Researcher: Which surface of the target does the binder cover?

Modeller: It covers a strand edge, the loop that follows, and the start of a helix. The target is the double-stranded RNA-binding (DRBM) domain of Rickettsia africae ribonuclease 3, and the 94-residue minibinder meets it with a four-stranded sheet. Every structure and binding effect here is computed, not measured.

Researcher: The target sequence is DPKTALQEWAQASDHHLPIYRLIKREGASHSSTFTVLVKVKDYEQTGTGHAIKEAEKNAARSLLHRLKN

The starting binder is MTAKEFVKKFKELGEEILAIGIFDEEMVDKALKAAEKILEELDEPPEGLLGAKVDAAPDEEDSFWVAVMRGNEVIVLLYVDKDEKEVTMYNNLQ

Predicted starting complex, target first:
Amino acid sequence: DPKTALQEWAQASDHHLPIYRLIKREGASHSSTFTVLVKVKDYEQTGTGHAIKEAEKNAARSLLHRLKN
Amino acid sequence: MTAKEFVKKFKELGEEILAIGIFDEEMVDKALKAAEKILEELDEPPEGLLGAKVDAAPDEEDSFWVAVMRGNEVIVLLYVDKDEKEVTMYNNLQ
Repeated sequence: DPKTALQEWAQASDHHLPIYRLIKREGASHSSTFTVLVKVKDYEQTGTGHAIKEAEKNAARSLLHRLKN
Repeated sequence: MTAKEFVKKFKELGEEILAIGIFDEEMVDKALKAAEKILEELDEPPEGLLGAKVDAAPDEEDSFWVAVMRGNEVIVLLYVDKDEKEVTMYNNLQ
């Protein structure tokens, strides 16, 4: 789970826990695309999804990929 | 729109969600009270809420969200998860 992996990375790196913000919703109310921003210290990344938790997972996955490369 | 008017609209939305009858009254009430508290903590009428609208919809199995939005921008969103009995707040005010 990318949210769990990002949290473990942050704790191992002596950082505060990841903070997620839901910043945008597009489309019809019952068929939405959500954009979430995740921030750890000075690093941040967005992700999108058709459900709020999916968008969070995608944001975390993308940020973790950047941090490990 | 004033902070009091905004709180009133949140209460009306909660009544509409309850009238649909697909969500637990306790969950909806908890979400609306959380939103109410945020809006009441503002010292002045929130200028960032000018032109904002309130919307709500089911999100996933047994969950829904209630949001204050300006266009596509989420200002405040409450996510209510019936299975986990949790309310998550996403607050982008200021």

That binder is our first baseline. Characterise the effect of Asp59Trp with Asn72His.

Modeller: Unfavourable: predicted binding suffers. In the baseline, Asp59 on the binder's first strand rests against target Ala51 and Ile52 and hydrogen-bonds to the Ile52 backbone. Binder loop residue Asn72 touches target Lys24 and Glu26 and pairs backbones with Arg25. The mutant has no reliable pose, so its contacts cannot apportion blame.

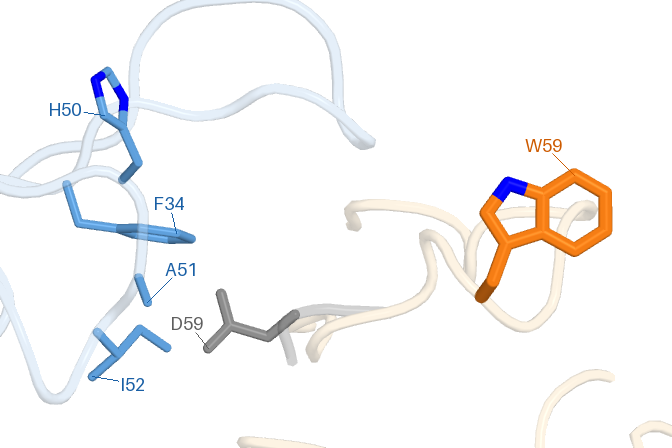
Asp59Trp overlaid on the baseline pose near Ala51 and Ile52, with the old side chain gray, the new one orange and target residues blue. These views use one predicted model apiece and draw its polar contacts as dashes; some don't hold up in repeat predictions, and the text doesn't count them.

Researcher: Before I order Ala57Gly with Met69Ser, do they hurt binding?

Modeller: No, they are predicted to help greatly, and this mutant becomes the baseline. Ala57, on the first strand, presses on target Ser29, which glycine only grazes. Met69, on the second, lies against target Arg25, while serine makes no lasting contact. Binder Asp55 trades its hydrogen bond to Ser29 for a salt bridge with Arg25, and binder Trp65 leaves Ile52. Smaller side chains may let the sheet settle better, but neither substitution can claim the credit alone.

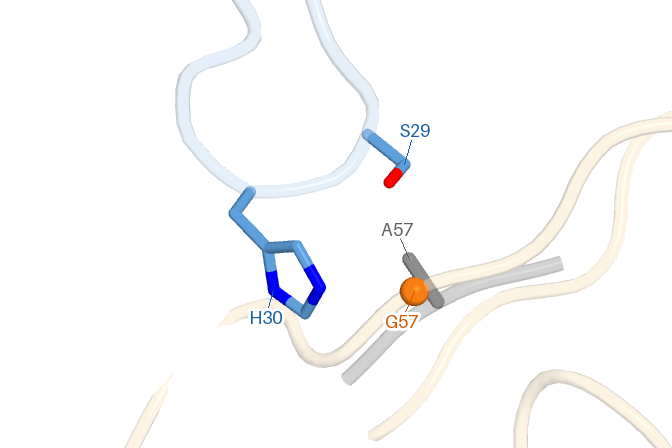
Ala57Gly beside target Ser29 and His30.

Researcher: Does the Asp59His, Glu73Met mutant bind more tightly or more loosely than the baseline?

Modeller: Much more loosely, by prediction. Histidine keeps target Ala51 but gives up Ile52, touching Phe34 and bonding to the His50 backbone instead. Binder Glu60 loses Ala51, and Val74 loses Leu22. Position 73, on the third strand, only brushes target Ile23 either way, so I suspect the histidine.

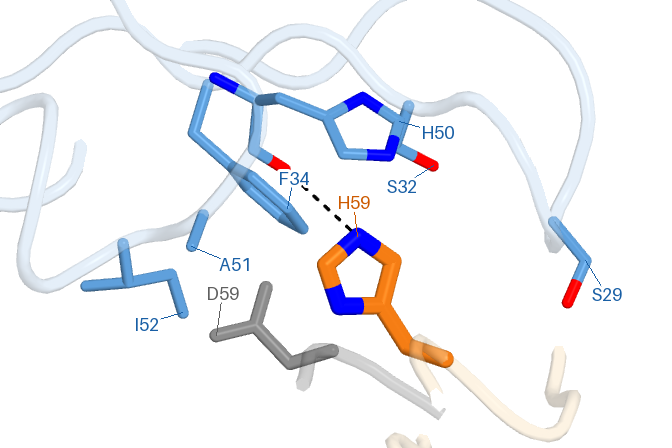
Asp59His with target Phe34, His50, Ala51 and Ile52.

Researcher: Explain what Val74Ser does.

Modeller: It severely impairs predicted binding, leaving no dependable pose. Val74, on the binder's third strand, nestles against the target strand from Leu22 to Arg25 and pairs backbones with Ile23. Serine is smaller, polar and less inclined to form strands, so it probably weakens both packing and pairing.

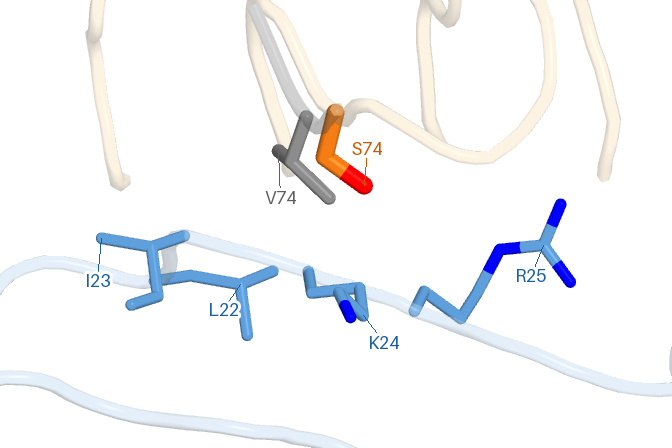
Val74Ser against target Leu22, Ile23, Lys24 and Arg25.

Researcher: How would you characterise Glu73Ile with Tyr90Val?

Modeller: Very unfavourable: the modelled complex has no settled arrangement. Glu73 hardly touches the target, but Tyr90, on the fourth strand, covers target Leu22 and Ile52 and hydrogen-bonds to Glu56. Valine lacks that reach and the hydroxyl, a plausible cause, though the pair is not separated.

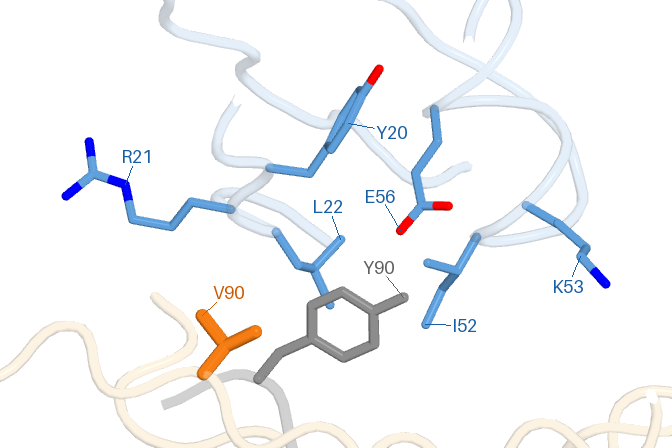
Tyr90Val near target Leu22, Ile52 and Glu56.

Researcher: Would ordering Val74Met cost me binding?

Modeller: Yes, predicted binding suffers badly, and no convincing pose emerges. Methionine is hydrophobic, but long and flexible. Taken with the serine mutant, this suggests that the site beside target Ile23 needs valine's compact, branched shape as well as its nonpolar surface.

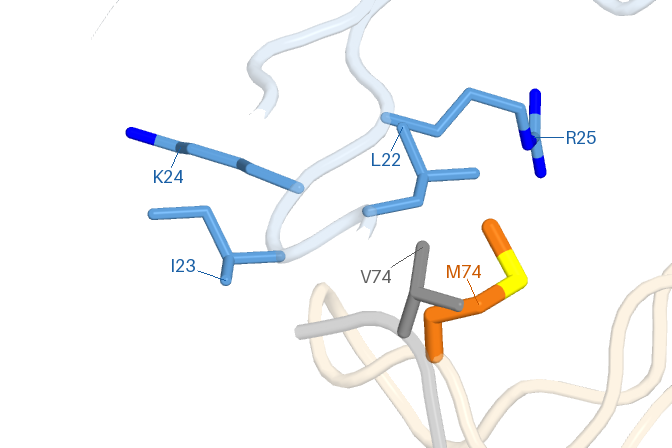
Val74Met against the target strand from Leu22 to Arg25.

Researcher: Is the binder's Glu25Lys mutant tighter or looser?

Modeller: Neither; it is expected to bind about as well, and the baseline stays. This position is on the binder's second helix, where neither side chain holds a steady contact with the target. That probably explains why reversing the charge matters so little.

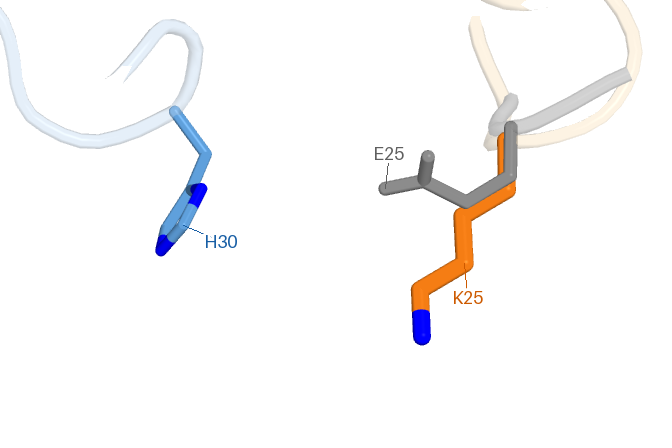
Glu25Lys with target His30.

Researcher: What do Gly57Arg and Glu60Ala do?

Modeller: They sharply impair predicted binding. Arginine lies against target Ser29 and His30, more contact than glycine makes. But alanine drops the contact that Glu60, in a binder loop, has with target Ala51, and binder Asp59 stops packing on Ile52. The gain at the target loop may come at the expense of the helix.

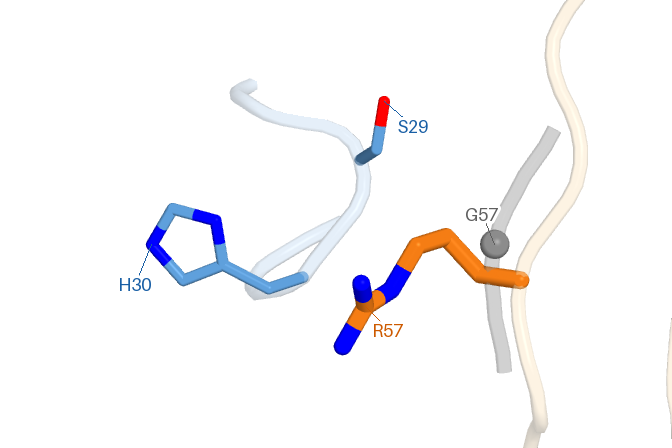
Gly57Arg beside target Ser29 and His30.

Researcher: Characterise Asp55Tyr with Ala56Arg.

Modeller: Strongly unfavourable in the prediction, with no trustworthy pose. Both sit on the binder's first strand, where Asp55 forms its salt bridge with target Arg25 and Ala56 skims Ser29. Removing the acid and adding a positive charge next door could each make Arg25 a poorer partner.

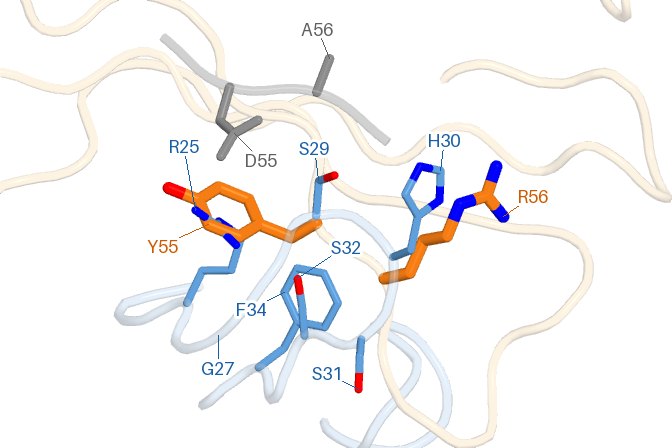
Asp55Tyr and Ala56Arg overlaid on the baseline pose near target Arg25 and Ser29.

Researcher: Before Asp59Phe goes on the order sheet, does it hurt?

Modeller: Yes, predicted binding suffers. Phenylalanine keeps none of aspartate's contacts with target Ala51 and Ile52, and binder Glu60 also leaves Ala51. This substitution stands alone, so the cost belongs to position 59. A carboxylate can accept hydrogen bonds from the exposed backbone amides at the start of a helix; a phenyl ring cannot, which likely explains the loss.

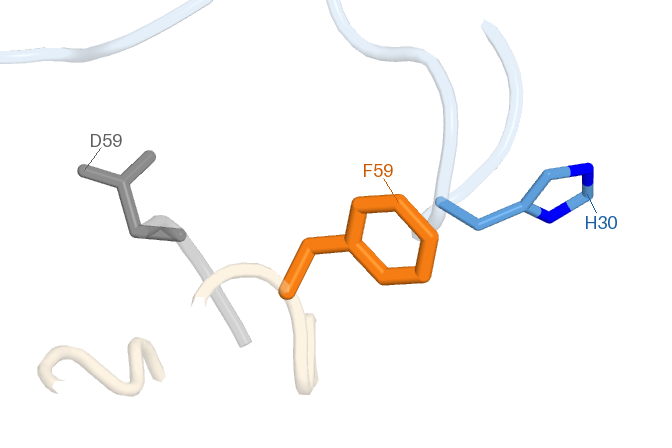
Asp59Phe with target His30, the baseline binder overlaid on the mutant's pose.

Researcher: Does Ser69Glu bind more tightly or more loosely?

Modeller: More tightly, as modelled, and it becomes the baseline. Where serine has no stable contact, glutamate reaches from the second strand to form a salt bridge with target Arg25. Its length and negative charge appear well matched to that arginine, which binder Asp55 also engages.

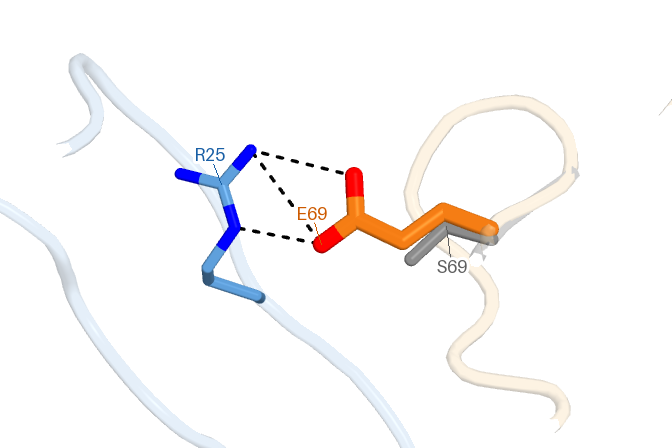
Ser69Glu beside target Arg25.

Researcher: Explain the effect of Glu60Met with Tyr79Val.

Modeller: They greatly impair predicted binding, and the pose becomes uncertain. In the baseline, Glu60 touches target Ala51, while Tyr79 on the third strand lies over Ile52 and Lys53. Losing an acid near that lysine or losing the broad ring could each loosen the hold on the helix.

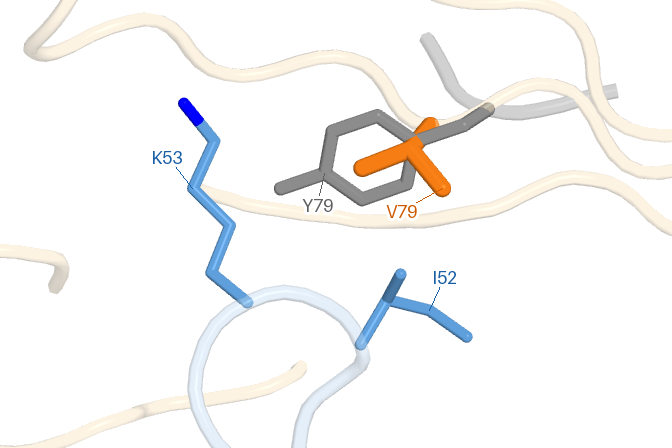
Tyr79Val near target Ile52 and Lys53.

Researcher: Characterise Asn72His on its own.

Modeller: Neutral: predicted binding is essentially unaltered, so the baseline keeps asparagine. Histidine preserves the contacts with target Lys24 and Glu26 and the backbone bond to Arg25, which needs no particular side chain. That points to Asp59Trp as the trouble in the first mutant, although the baseline has since changed.

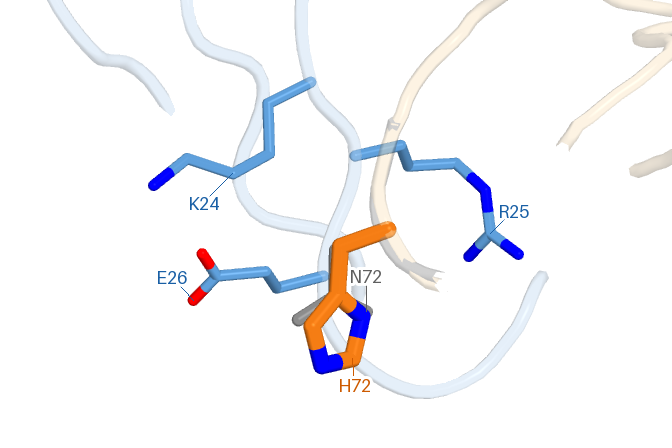
Asn72His with target Lys24, Arg25 and Glu26.

Researcher: If I order Ala56His with Tyr79Trp, does binding suffer?

Modeller: Yes, heavily in the prediction, which finds no secure pose. Histidine adds bulk where alanine just reaches target Ser29, and tryptophan enlarges the ring that covers Ile52 and Lys53. Either might crowd the interface. Tyr79 fares poorly when shrunk or enlarged, but each time alongside another substitution.

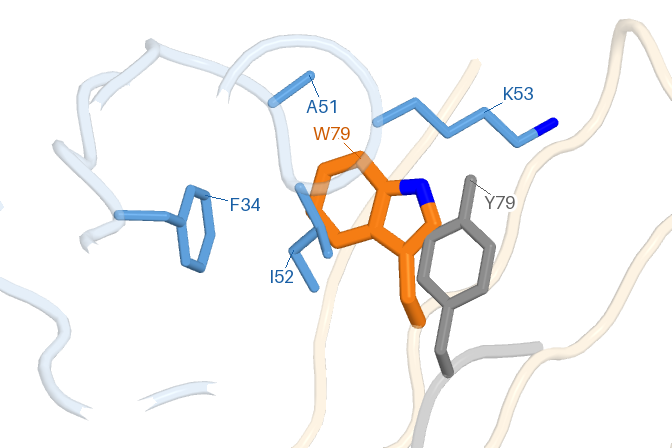
Tyr79Trp near target Phe34, Ile52 and Lys53.

Researcher: Tighter or looser for Pro58Asn with Asp59Ser?

Modeller: Looser, by prediction. Pro58, on the first strand, only grazes target Ser29, whereas asparagine pairs backbones with it, and binder Trp65 also bonds to the Ser29 backbone. But Ser59 touches Phe34 in place of Ala51 and Ile52. The binder's Asn72 loses Glu26, Tyr79 loses Lys53, and Tyr90 loses its bond to Glu56. The new loop bonds apparently cannot repay those losses.

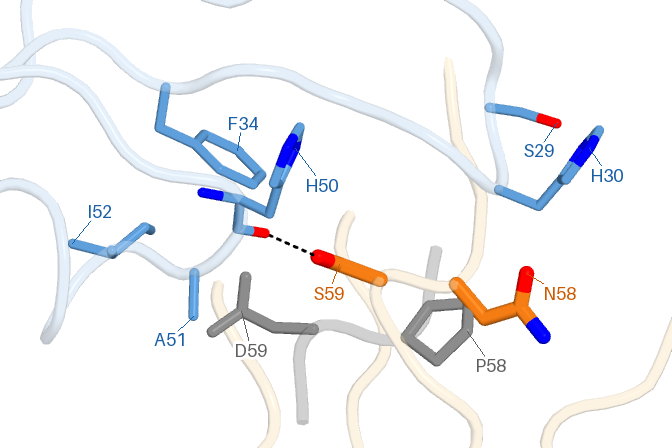
Pro58Asn and Asp59Ser with target Ser29, Phe34, Ala51 and Ile52.

Researcher: What do Ala56Val and Glu69Tyr do to binding?

Modeller: They impair it greatly, as computed. Tyrosine replaces the salt bridge to target Arg25 with a glancing touch, valine loses alanine's faint contact with Ser29, and binder Tyr90 leaves Ile52. The missing charge probably contributes, but even uncharged serine serves in an earlier baseline, so added bulk at either position may matter too.

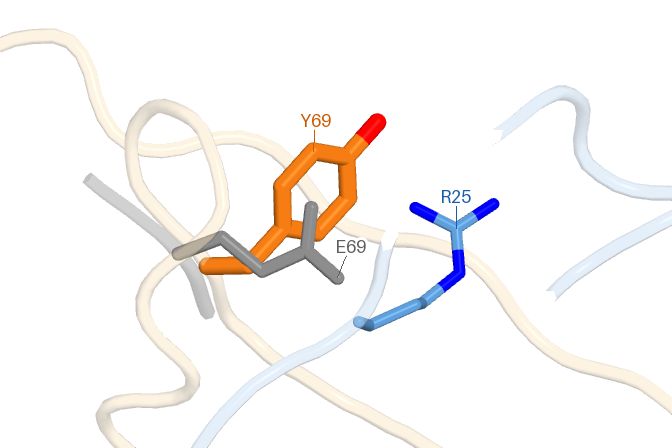
Glu69Tyr beside target Arg25.

Researcher: Characterise Asp59Gly with Tyr90Trp.

Modeller: Very unfavourable: predicted binding suffers and no pose is credible. Glycine removes the side chain that engages the backbone of target Ile52. Tryptophan puts a larger ring by Leu22 and lacks the hydroxyl for Glu56. Both disturb the same patch, so either could be responsible.

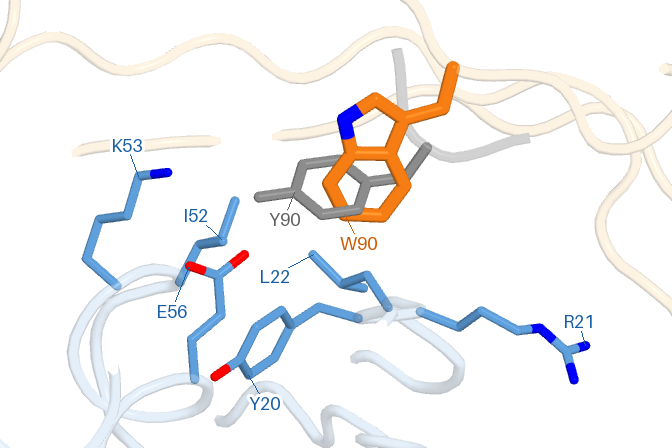
Tyr90Trp overlaid on the baseline pose near target Leu22, Ile52 and Glu56.

Researcher: Before I order Gly57His with Pro58Ser, do they hurt?

Modeller: Yes, binding is expected to suffer. Histidine leans on target Ser29 and His30, while serine loses proline's light touch on Ser29. Binder Asp59 lets go of Ala51 and Ile52, hydrogen bond included. This echoes the Gly57Arg mutant and suggests that bulk here pulls Asp59 off the helix, though neither case isolates it.

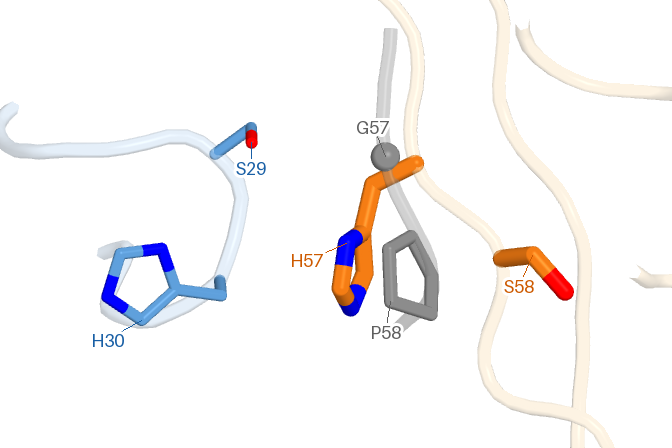
Gly57His and Pro58Ser beside target Ser29 and His30.

Researcher: Does the Asp55Glu, Glu73Phe mutant bind more tightly or more loosely?

Modeller: More tightly, as predicted, and it becomes the baseline. Glu55 rests against target Arg25 without aspartate's salt bridge, and Phe73 only brushes Ile23 and Lys24, so those contacts hardly explain it. Elsewhere, target Lys53 gains a backbone hydrogen bond from binder Asp59, a contact with Glu60 and a salt bridge with Asp62, while binder Tyr90 gives up its former contacts with Leu22, Ile52 and Glu56. I infer a shift that favours Lys53, without knowing which substitution drives it.

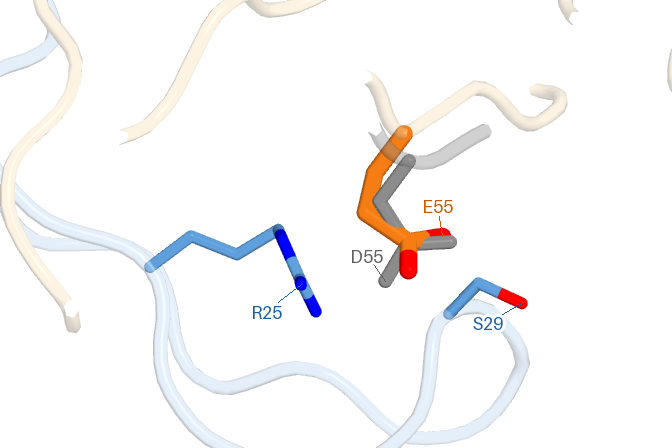
Asp55Glu with target Arg25 and Ser29.

Researcher: Which design is best overall?

Modeller: That one. It carries Asp55Glu, Ala57Gly, Met69Glu and Glu73Phe relative to the start, is predicted to bind far better, and has a confidently modelled interface.

Its sequence is MTAKEFVKKFKELGEEILAIGIFDEEMVDKALKAAEKILEELDEPPEGLLGAKVEAGPDEEDSFWVAVERGNFVIVLLYVDKDEKEVTMYNNLQ

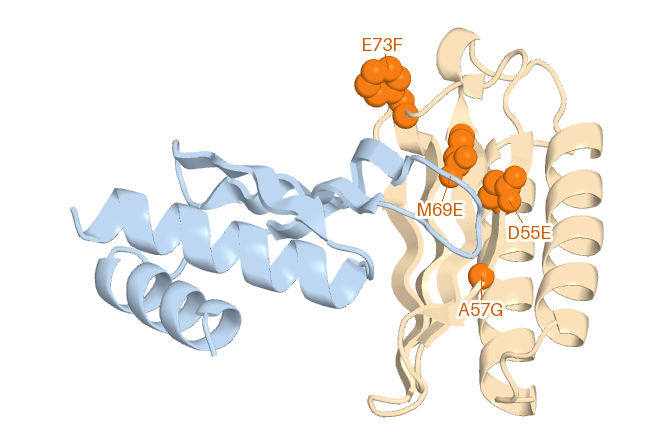
The final complex, with the target pale blue, the binder pale orange and side chains that differ from the start as orange spheres.

Researcher: So what does this target want from a binder?

Modeller: Along the target strand, the predictions favour backbone pairing from binder positions 72 and 74, with compact, branched valine at 74 and either asparagine or histidine at 72. Target Arg25 suits an acidic partner, particularly Glu69. At the helix, they favour Asp59 bonding to the Ile52 and Lys53 backbone, with binder Asp62 and Asp81 forming salt bridges to Lys53.

The best model also has binder Trp65 against Arg25, Phe34 and Ile52, Tyr79 over Ile52 and Lys53, and Tyr90 at Arg21 and Leu22. The evidence for keeping those tyrosines comes only from paired substitutions, and Trp65 is never varied.

The predictions argue against replacing Asp59 or Val74 and, more tentatively, against bulk at binder positions 56 and 57. They favour keeping position 57 small, since mutants that add contact with the target's Ser29 loop tend to lose their hold on its helix.